# Reshaping a minibinder for carboxypeptidase D

The target is carboxypeptidase D from Malacalcyonacea, possibly a single domain of it. Its site combines helices rich in aromatic side chains with neighboring loops.

Target sequence: MFENMSVNDLKTYLRERGVSVNGYLKPALIEIANAVAKMMLPIVIEFEKGNNNQDIHSFIIHDMEISDPFSASHNLVNNFVDSPPFGLYDIFNYLIFHSCDYDKQGLAAYKAFDEYRLFQDGYVESLLMETMSKEGVHLYMGKVKPAMKEKTDEGKLFYDCWFMLEGKGANRGSVLKARCRCKGGRDGGCKHIAALMYSLEDLLNMRDNDSPTNVPCIWTKKPTTDSRPCDVKDLEIGKCEQLLKKT

Starting sequence of the 90-residue minibinder: MSLFDFVMEFFEKKLSEEAANDPEVVAQVEVYSDRLDELKEKSKTDEEVRKEFIVIAFHFILFLVKFLSKHLNADEVLSFIESVLDYLLS

Predicted starting complex, target first:
Amino acid sequence: MFENMSVNDLKTYLRERGVSVNGYLKPALIEIANAVAKMMLPIVIEFEKGNNNQDIHSFIIHDMEISDPFSASHNLVNNFVDSPPFGLYDIFNYLIFHSCDYDKQGLAAYKAFDEYRLFQDGYVESLLMETMSKEGVHLYMGKVKPAMKEKTDEGKLFYDCWFMLEGKGANRGSVLKARCRCKGGRDGGCKHIAALMYSLEDLLNMRDNDSPTNVPCIWTKKPTTDSRPCDVKDLEIGKCEQLLKKT
Amino acid sequence: MSLFDFVMEFFEKKLSEEAANDPEVVAQVEVYSDRLDELKEKSKTDEEVRKEFIVIAFHFILFLVKFLSKHLNADEVLSFIESVLDYLLS
Repeated sequence: MFENMSVNDLKTYLRERGVSVNGYLKPALIEIANAVAKMMLPIVIEFEKGNNNQDIHSFIIHDMEISDPFSASHNLVNNFVDSPPFGLYDIFNYLIFHSCDYDKQGLAAYKAFDEYRLFQDGYVESLLMETMSKEGVHLYMGKVKPAMKEKTDEGKLFYDCWFMLEGKGANRGSVLKARCRCKGGRDGGCKHIAALMYSLEDLLNMRDNDSPTNVPCIWTKKPTTDSRPCDVKDLEIGKCEQLLKKT
Repeated sequence: MSLFDFVMEFFEKKLSEEAANDPEVVAQVEVYSDRLDELKEKSKTDEEVRKEFIVIAFHFILFLVKFLSKHLNADEVLSFIESVLDYLLS
């Protein structure tokens, strides 16, 4: 099926699903398209653009001015091969360091656990990346469901969120900045941002421990956990500190 | 039970013998745990002691997350950190 498609049609199919097409010849594009179809990747819902710049700022990173991602056009892809390492330490360090109020950081550490549950419960709808090589950063953007509502205060199904990681030097993978369109996300410390960060951590943990050579690192949406715990047959519940992941 | 004993019991159960007994790690856990246990009761009534307790607690949490993430998956790390926070805030 894909073998009969033109190179342009193959690239369109992949771009619509957030998959990188740069640097591939037709045989490789066909192989990638078959894998993408097998995973049933959906067409990416575009991030809201337009005039929401009442709080929009330029940021200075590595002596370069970078526009707020909510205001700019992006080349976001669903391929994380080039993402820097990113782990729980980077998430906790950002959440704690982001607040200058140490009492709030105690609460933020607990919120990070609740926000991990949002990630586990399938509240993250999408995660995409752009390597901004000139600026020396990696941009991540995604969509996250409201925690206790069906829709945002503006009547939308998802909040748009982004964060940037350091791409250079000894601090590669450190969180530089984050924003969410929710009220608490303008300061960069909301539960939706944290859930999105956990989605990246989970993906990169799988990449770093079990990635075959020459396979794209592709994010897929977690199943919702609206199912009862008894519907998750592969979890072993023997000790409170040990959860076995089996599928 | 002391904080040190609580943490080291988890290390012994969940980590390899080599990781659980890394001398630099064990020394750091002991230093943090001893100081936090020393400050915990006073921190409930003294504002300056409470500020120090919270700062040290967050550094301990970051240390544990950094170390344990090398050996355990996210679910295991977060579950244990919750237990440590429950101890510290009790």

Every structure here is a computer prediction, and every outcome is calculated from the modelled interface rather than measured. Each candidate makes replacements in the binder and is compared with the reference, the best design so far.

## Helix 4 and its flanking helices

Problem 1. Binder Phe58 in helix 4 rests against target Ile96, Tyr102 and Gly106, while Asp75 in helix 5 hydrogen-bonds to target Tyr116 and Gln120. What do F58N and D75R do?

Solution. They are predicted to stabilize the complex, and this candidate becomes the reference. Asn58 keeps only target Ile96, and Arg75 just grazes target Cys230. These sparser contacts do not explain the gain.

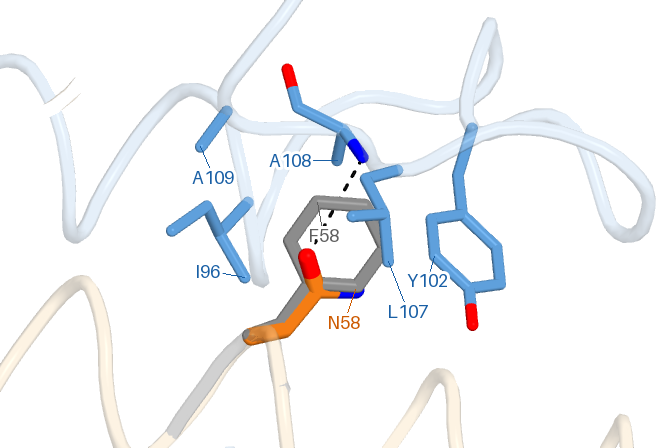
F58N near target Ile96 and Tyr102, with the old binder laid onto the new pose, the old side chain gray, the new orange and target residues blue. These views use one predicted model apiece and draw its polar contacts as dashes; some don't hold up in repeat predictions, and the text doesn't count them.

Problem 2. Binder Lys51 touches target Ser20, and Ile61 meets target Phe92 and Ala109. How do K51H and I61W fare?

Solution. The modelled interaction gets weaker. Both positions keep their partners, and Trp61 adds target Leu107. The bulky indole may fit poorly, though His51 could also be responsible.

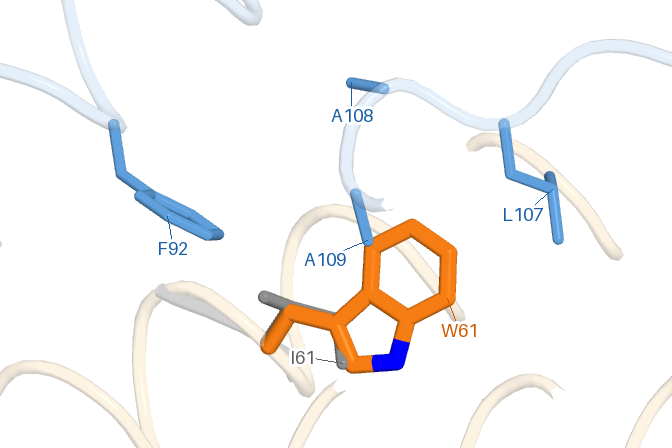
I61W beside target Phe92, Leu107 and Ala109.

Problem 3. Binder Arg35 in helix 3 leans on target Met39, and Val65 nestles among target Leu88, Tyr89 and Phe92. What follows from R35K and V65S?

Solution. The candidate is far less likely to bind, by the model. The binder moves, Lys35 disengages, and Ser65 retains only target Phe92. A small hydroxyl side chain probably covers this greasy patch poorly.

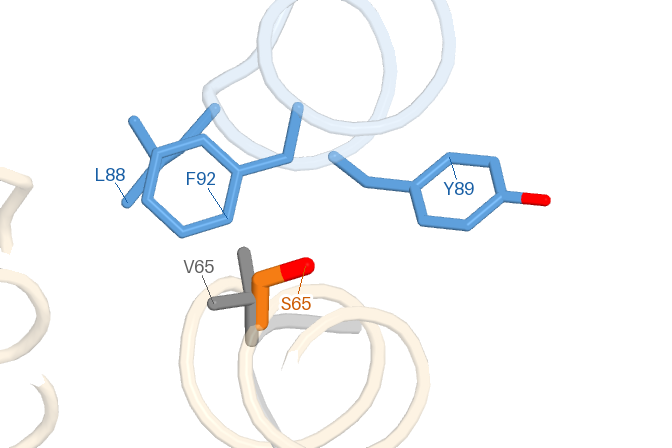
V65S facing target Leu88, Tyr89 and Phe92.

Problem 4. Binder Gln28 in helix 3 touches target Met40, while Leu62 sits among target Tyr89, Phe92, Asn93, Ile96 and Phe97. What happens with Q28Y and L62I?

Solution. The pair is predicted to destabilize the complex severely. In an altered pose, Tyr28 has no lasting partner and Ile62 loses target Asn93. Isoleucine branches closer to the backbone than leucine, so shape may matter here, but its effect is not isolated.

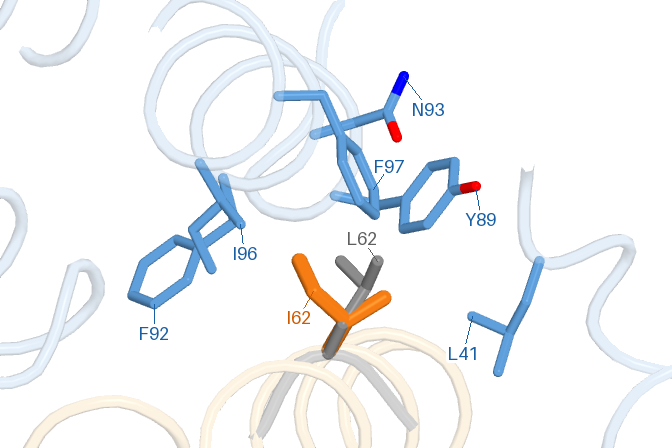
L62I among target Tyr89, Phe92, Asn93, Ile96 and Phe97, with the old binder superposed on the new pose.

Problem 5. Binder Asn58 contacts target Ile96, and Leu85 in helix 5 contacts target Leu107, Ala109 and Tyr110. What is the effect of N58L and L85W?

Solution. Binding becomes less likely, by the model. Leu58 adds target Gln105 and Gly106, Trp85 meets target Gly106, Tyr110 and Phe113, and binder Arg75 forms a salt bridge with target Asp231. However, the binder repositions and sheds contacts with target Val19, Lys38 and Met39, which may outweigh those gains.

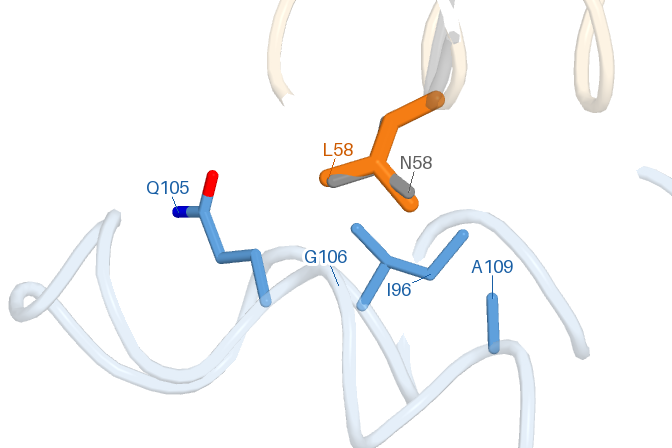
N58L near target Ile96, Gln105 and Gly106, with the old binder overlaid on the new pose.

Problem 6. Binder Glu48 hydrogen-bonds to target Ser20, and Val55 lies against target Gly18 and Val19 in the same loop. Do E48S and V55M change anything?

Solution. The modelled interaction stays about the same. Ser48 loses the hydrogen bond, while Met55 trades target Val19 for Leu41. These loop contacts may be dispensable, or the effects may cancel.

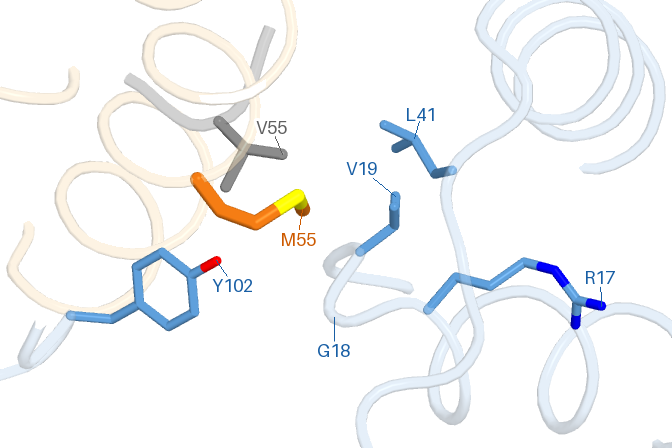
V55M beside target Gly18, Val19 and Leu41.

Problem 7. Binder Ile56 touches target Met39, and Leu62 occupies the aromatic patch around target Phe92. Where do I56L and L62A lead?

Solution. They lead to a much weaker modelled interaction. The binder shifts, Leu56 loses its hold, and Ala62 only brushes target Tyr89, Ile96 and Phe97. A methyl group likely leaves much of leucine's space empty.

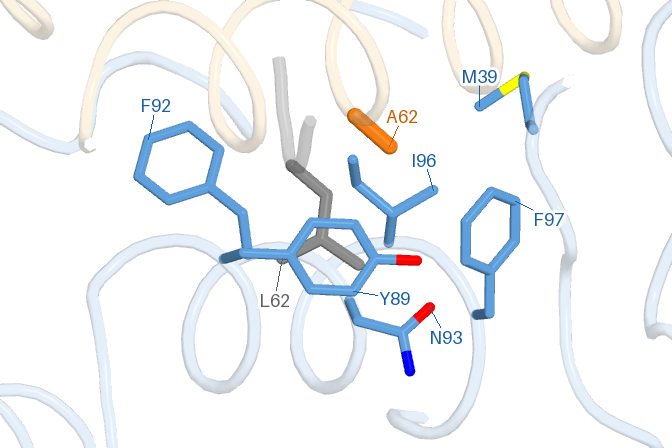
L62A among target Tyr89, Phe92, Ile96 and Phe97.

Problem 8. Binder Val49 skims target Tyr24, and Ile56 rests on target Met39. What comes of V49L and I56Y?

Solution. Predicted stability is essentially unchanged. Neither new side chain engages consistently, and the repositioned binder gains a hydrogen bond from Asn58 to the backbone of target Gly106. Ile56 thus seems expendable, which points toward L62A as the main cost in the previous candidate.

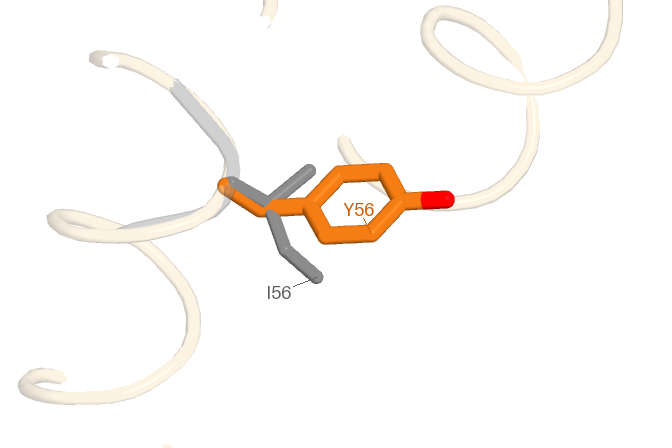
I56Y with the old binder laid onto the new pose and no target residue close enough to draw.

Problem 9. Binder Glu52 lightly touches target Tyr24 and Ile32, while Ile54 lies against target Leu107. How does the complex respond to E52A and I54S?

Solution. These replacements are predicted to destabilize it. As the binder moves, Ala52 settles against target Ile32, but Ser54 scarcely reaches target Gln105 and Leu107. Lost hydrophobic cover on that loop is one plausible cause.

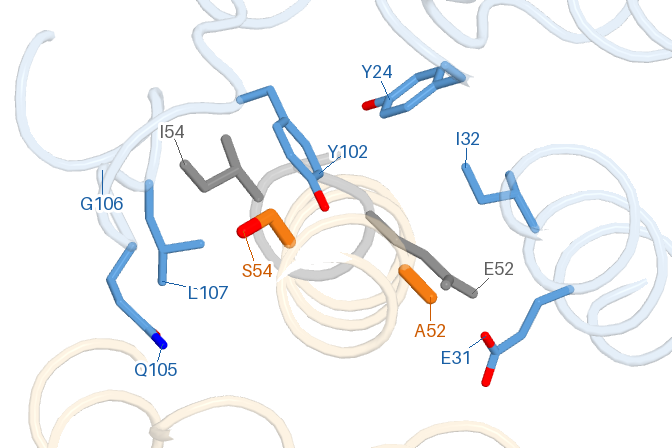
I54S and E52A with target Tyr24, Ile32, Gln105 and Leu107.

Problem 10. Binder Val31 in helix 3 meets target Lys38 and Met39, and Asn58 meets target Ile96. What do V31L and N58H bring?

Solution. By the model, this candidate is less likely to bind. His58 adds target Leu107, but Leu31 disengages and the displaced binder gives up contacts with target Val19, Met39 and Leu41. Either larger side chain could be disturbing the fit.

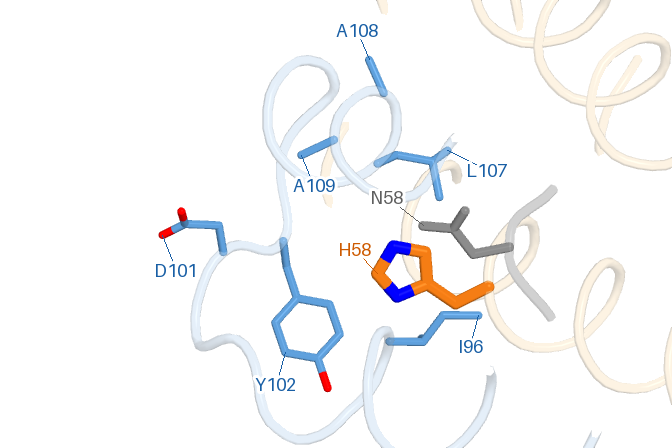
N58H near target Ile96 and Leu107.

## Helices 4 and 5 across the aromatic surface and loops

Problem 11. Binder His59 hydrogen-bonds to the backbone of target Arg17 and touches target Leu41, Pro42 and Phe97. Binder Val77 contacts target Leu88. What results from H59W and V77W?

Solution. The modelled interaction gets far weaker. Trp59 adds target Val44 but loses the hydrogen bond, Trp77 adds target Phe92, and binder Val65 loses target Tyr89. The missing bond or crowding by either ring could be to blame.

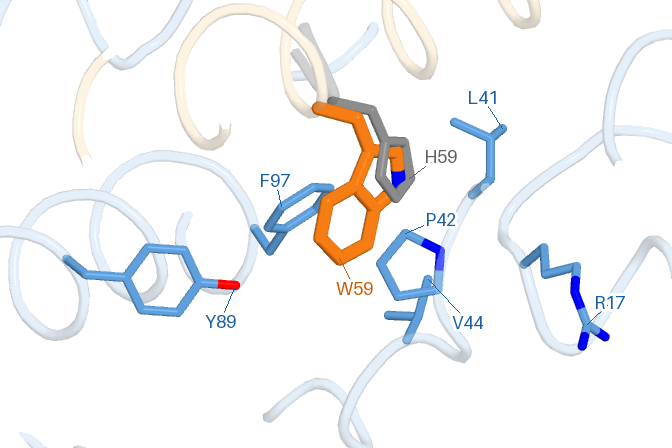
H59W amid target Arg17, Leu41, Pro42, Val44 and Phe97.

Problem 12. Binder Val55 touches target Gly18 and Val19, and Glu82 lies along target Phe113. How do V55N and E82Q compare with the reference?

Solution. The candidate is about as likely to bind, by the model. Asn55 finds no regular partner, while Gln82 keeps target Phe113, suggesting that this contact does not need a charge.

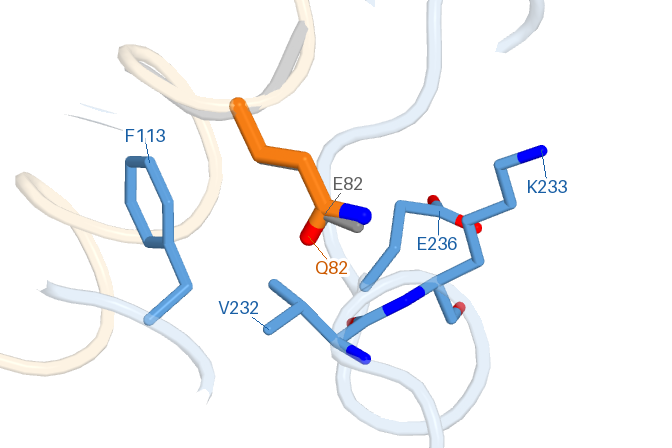
E82Q near target Phe113 and Lys233, with the old binder superposed on the new pose.

Problem 13. Binder Leu78 sits against target Phe92, Phe113 and Tyr116, and binder Glu82 shares the Phe113 ring. What happens when L78E and E82L swap their chemistry?

Solution. The swap is predicted to destabilize the complex greatly. Glu78 loses target Phe92, although Leu82 gains target Tyr110. Placing a carboxylate among aromatic rings probably strips away its water without supplying a compensating charge.

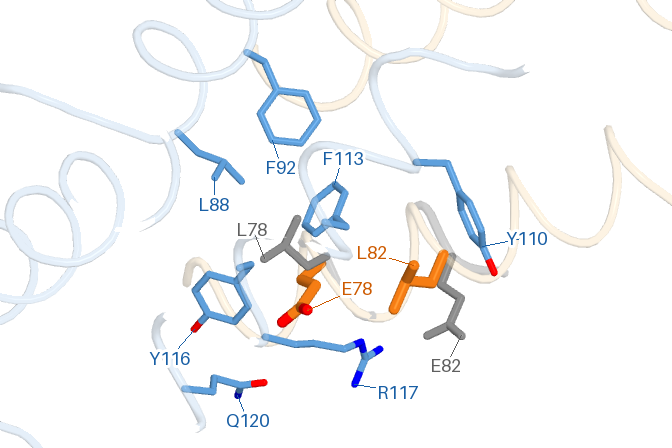
L78E and E82L facing target Phe92, Tyr110, Phe113 and Tyr116.

Problem 14. Binder Ala57 touches target Leu107, and Leu85 touches target Leu107, Ala109 and Tyr110. What do A57I and L85F do?

Solution. Little changes in predicted stability. Ile57 drops out of contact, while Phe85 keeps leucine's partners and adds target Phe113. There appears to be room for a phenyl ring, though the pair brings no net benefit.

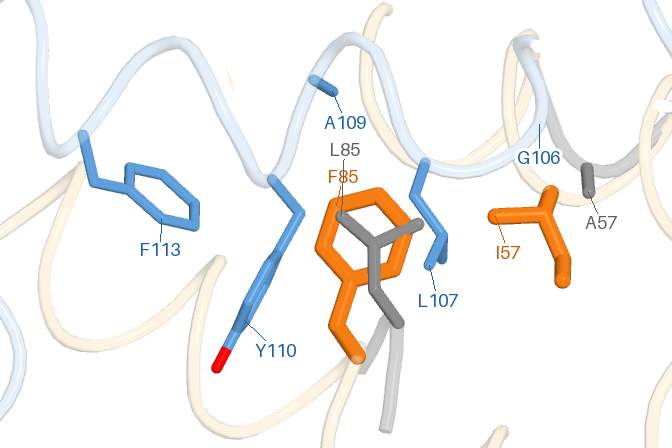
L85F and A57I beside target Leu107, Ala109, Tyr110 and Phe113.

Problem 15. Binder Tyr32 in helix 3 rests on target Met39 and Leu41, and Val55 on target Gly18 and Val19. What is expected from Y32F and V55R?

Solution. The strength of the modelled interaction holds roughly level. The binder shifts, and neither new residue stays in touch with the target. The contacts do not explain why these losses are tolerated.

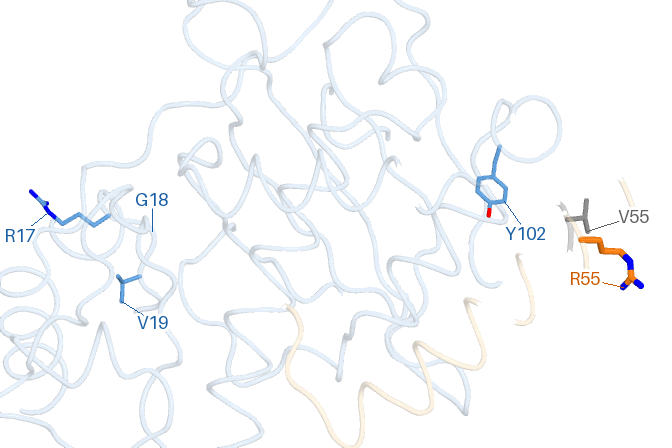
V55R near target Arg17, Gly18, Val19 and Tyr102.

Problem 16. Binder Ala74 in helix 5 touches target Leu88, while Val55 still meets target Gly18 and Val19. How do V55N and A74T fare?

Solution. The modelled interaction gets stronger, making this candidate the reference. Thr74 keeps target Leu88, adds target Tyr116 and hydrogen-bonds to target Glu201. Asn55 bonds to the backbone of target Arg17, binder Glu48 bonds to target Asn22, and helix 3 gains contacts.

Threonine offers both a methyl and a hydroxyl, which plausibly suits a hydrophobic patch bordered by an acid. V55N made little difference alongside E82Q, hinting that Thr74 matters more, but Asn55 lacked its hydrogen bond there, so both may contribute.

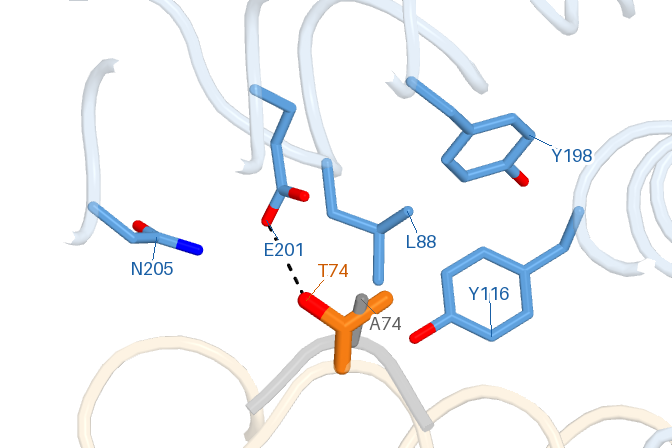
A74T beside target Leu88, Tyr116 and Glu201.

Problem 17. Binder Glu18 in helix 2 has no persistent target partner, and Leu78 now touches target Leu88, Phe92, Phe113 and Tyr116. What follows from E18K and L78I?

Solution. By the model, binding is about equally likely. Lys18 remains unengaged, and Ile78 keeps those partners while adding target Tyr198. Given the earlier glutamate result, hydrophobic character seems more important here than exact branching.

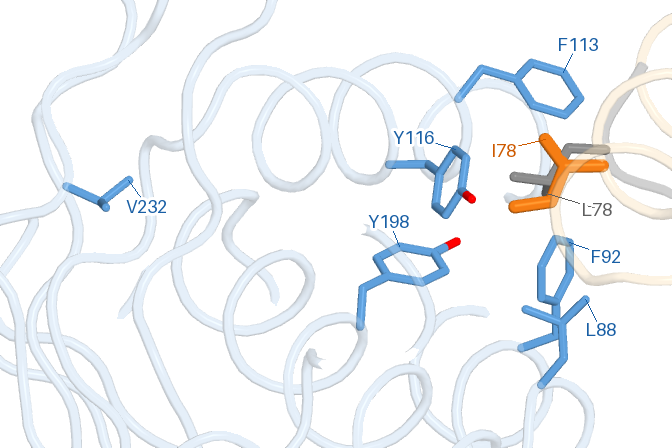
L78I among target Leu88, Phe92, Phe113, Tyr116 and Tyr198.

Problem 18. Binder Glu52 now touches target Val19 and hydrogen-bonds to the backbone of target Ser20. Binder Val65 meets target Leu88, Tyr89 and Phe92. What is the effect of E52H and V65M?

Solution. They are predicted to destabilize the complex sharply. His52 disengages, Met65 loses target Tyr89, and helix 3 sheds contacts as the binder moves. Serine at position 65 also lost that tyrosine, suggesting that valine's compact shape fits, although neither replacement is tested alone.

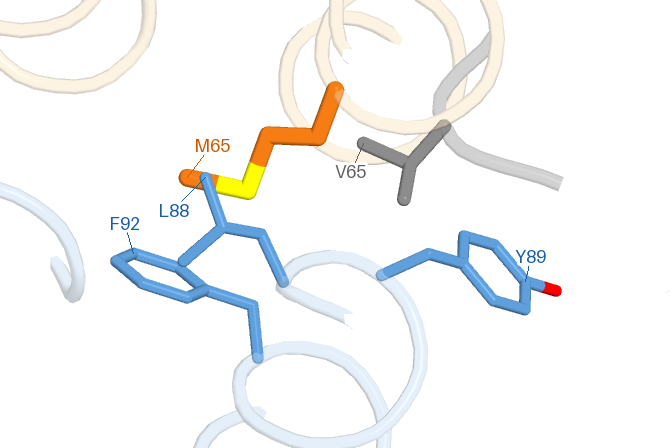
V65M facing target Leu88, Tyr89 and Phe92.

## The whole interface

The best design is candidate 16, which carries V55N, F58N, A74T and D75R. By the model, it is far more likely to bind than the starting design, and its interface is predicted with confidence.

Final sequence: MSLFDFVMEFFEKKLSEEAANDPEVVAQVEVYSDRLDELKEKSKTDEEVRKEFINIANHFILFLVKFLSKHLNTREVLSFIESVLDYLLS

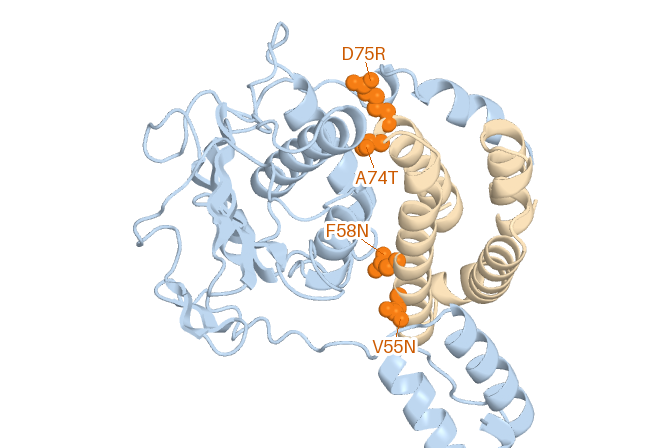
The final complex, with the target pale blue, the binder pale orange and side chains that differ from the start as orange spheres.

The predictions favor an aliphatic center on the binder: Leu62, Val65 and leucine or isoleucine at 78, flanked by Ile61 and Val77. Together these cover target Leu88, Tyr89, Phe92, Ile96, Phe97, Phe113 and Tyr116. Around that center they favor modest polar side chains, with binder His59 and Asn55 bonding to the backbone of target Arg17, and binder Thr74 to target Glu201. Binder Asn58 beside target Ile96 and binder Arg75 against target Tyr116 and Leu235 are favored as a pair, while helix 3 covers target Lys38 and Met39.

Binder positions 55 and 56 appear tolerant. Because replacements come in pairs, single-position rules remain inferences, but the predictions favor avoiding a smaller or reshaped side chain at 62, a polar or longer one at 65, an acid at 78, and tryptophan at 59, 61, 77 or 85.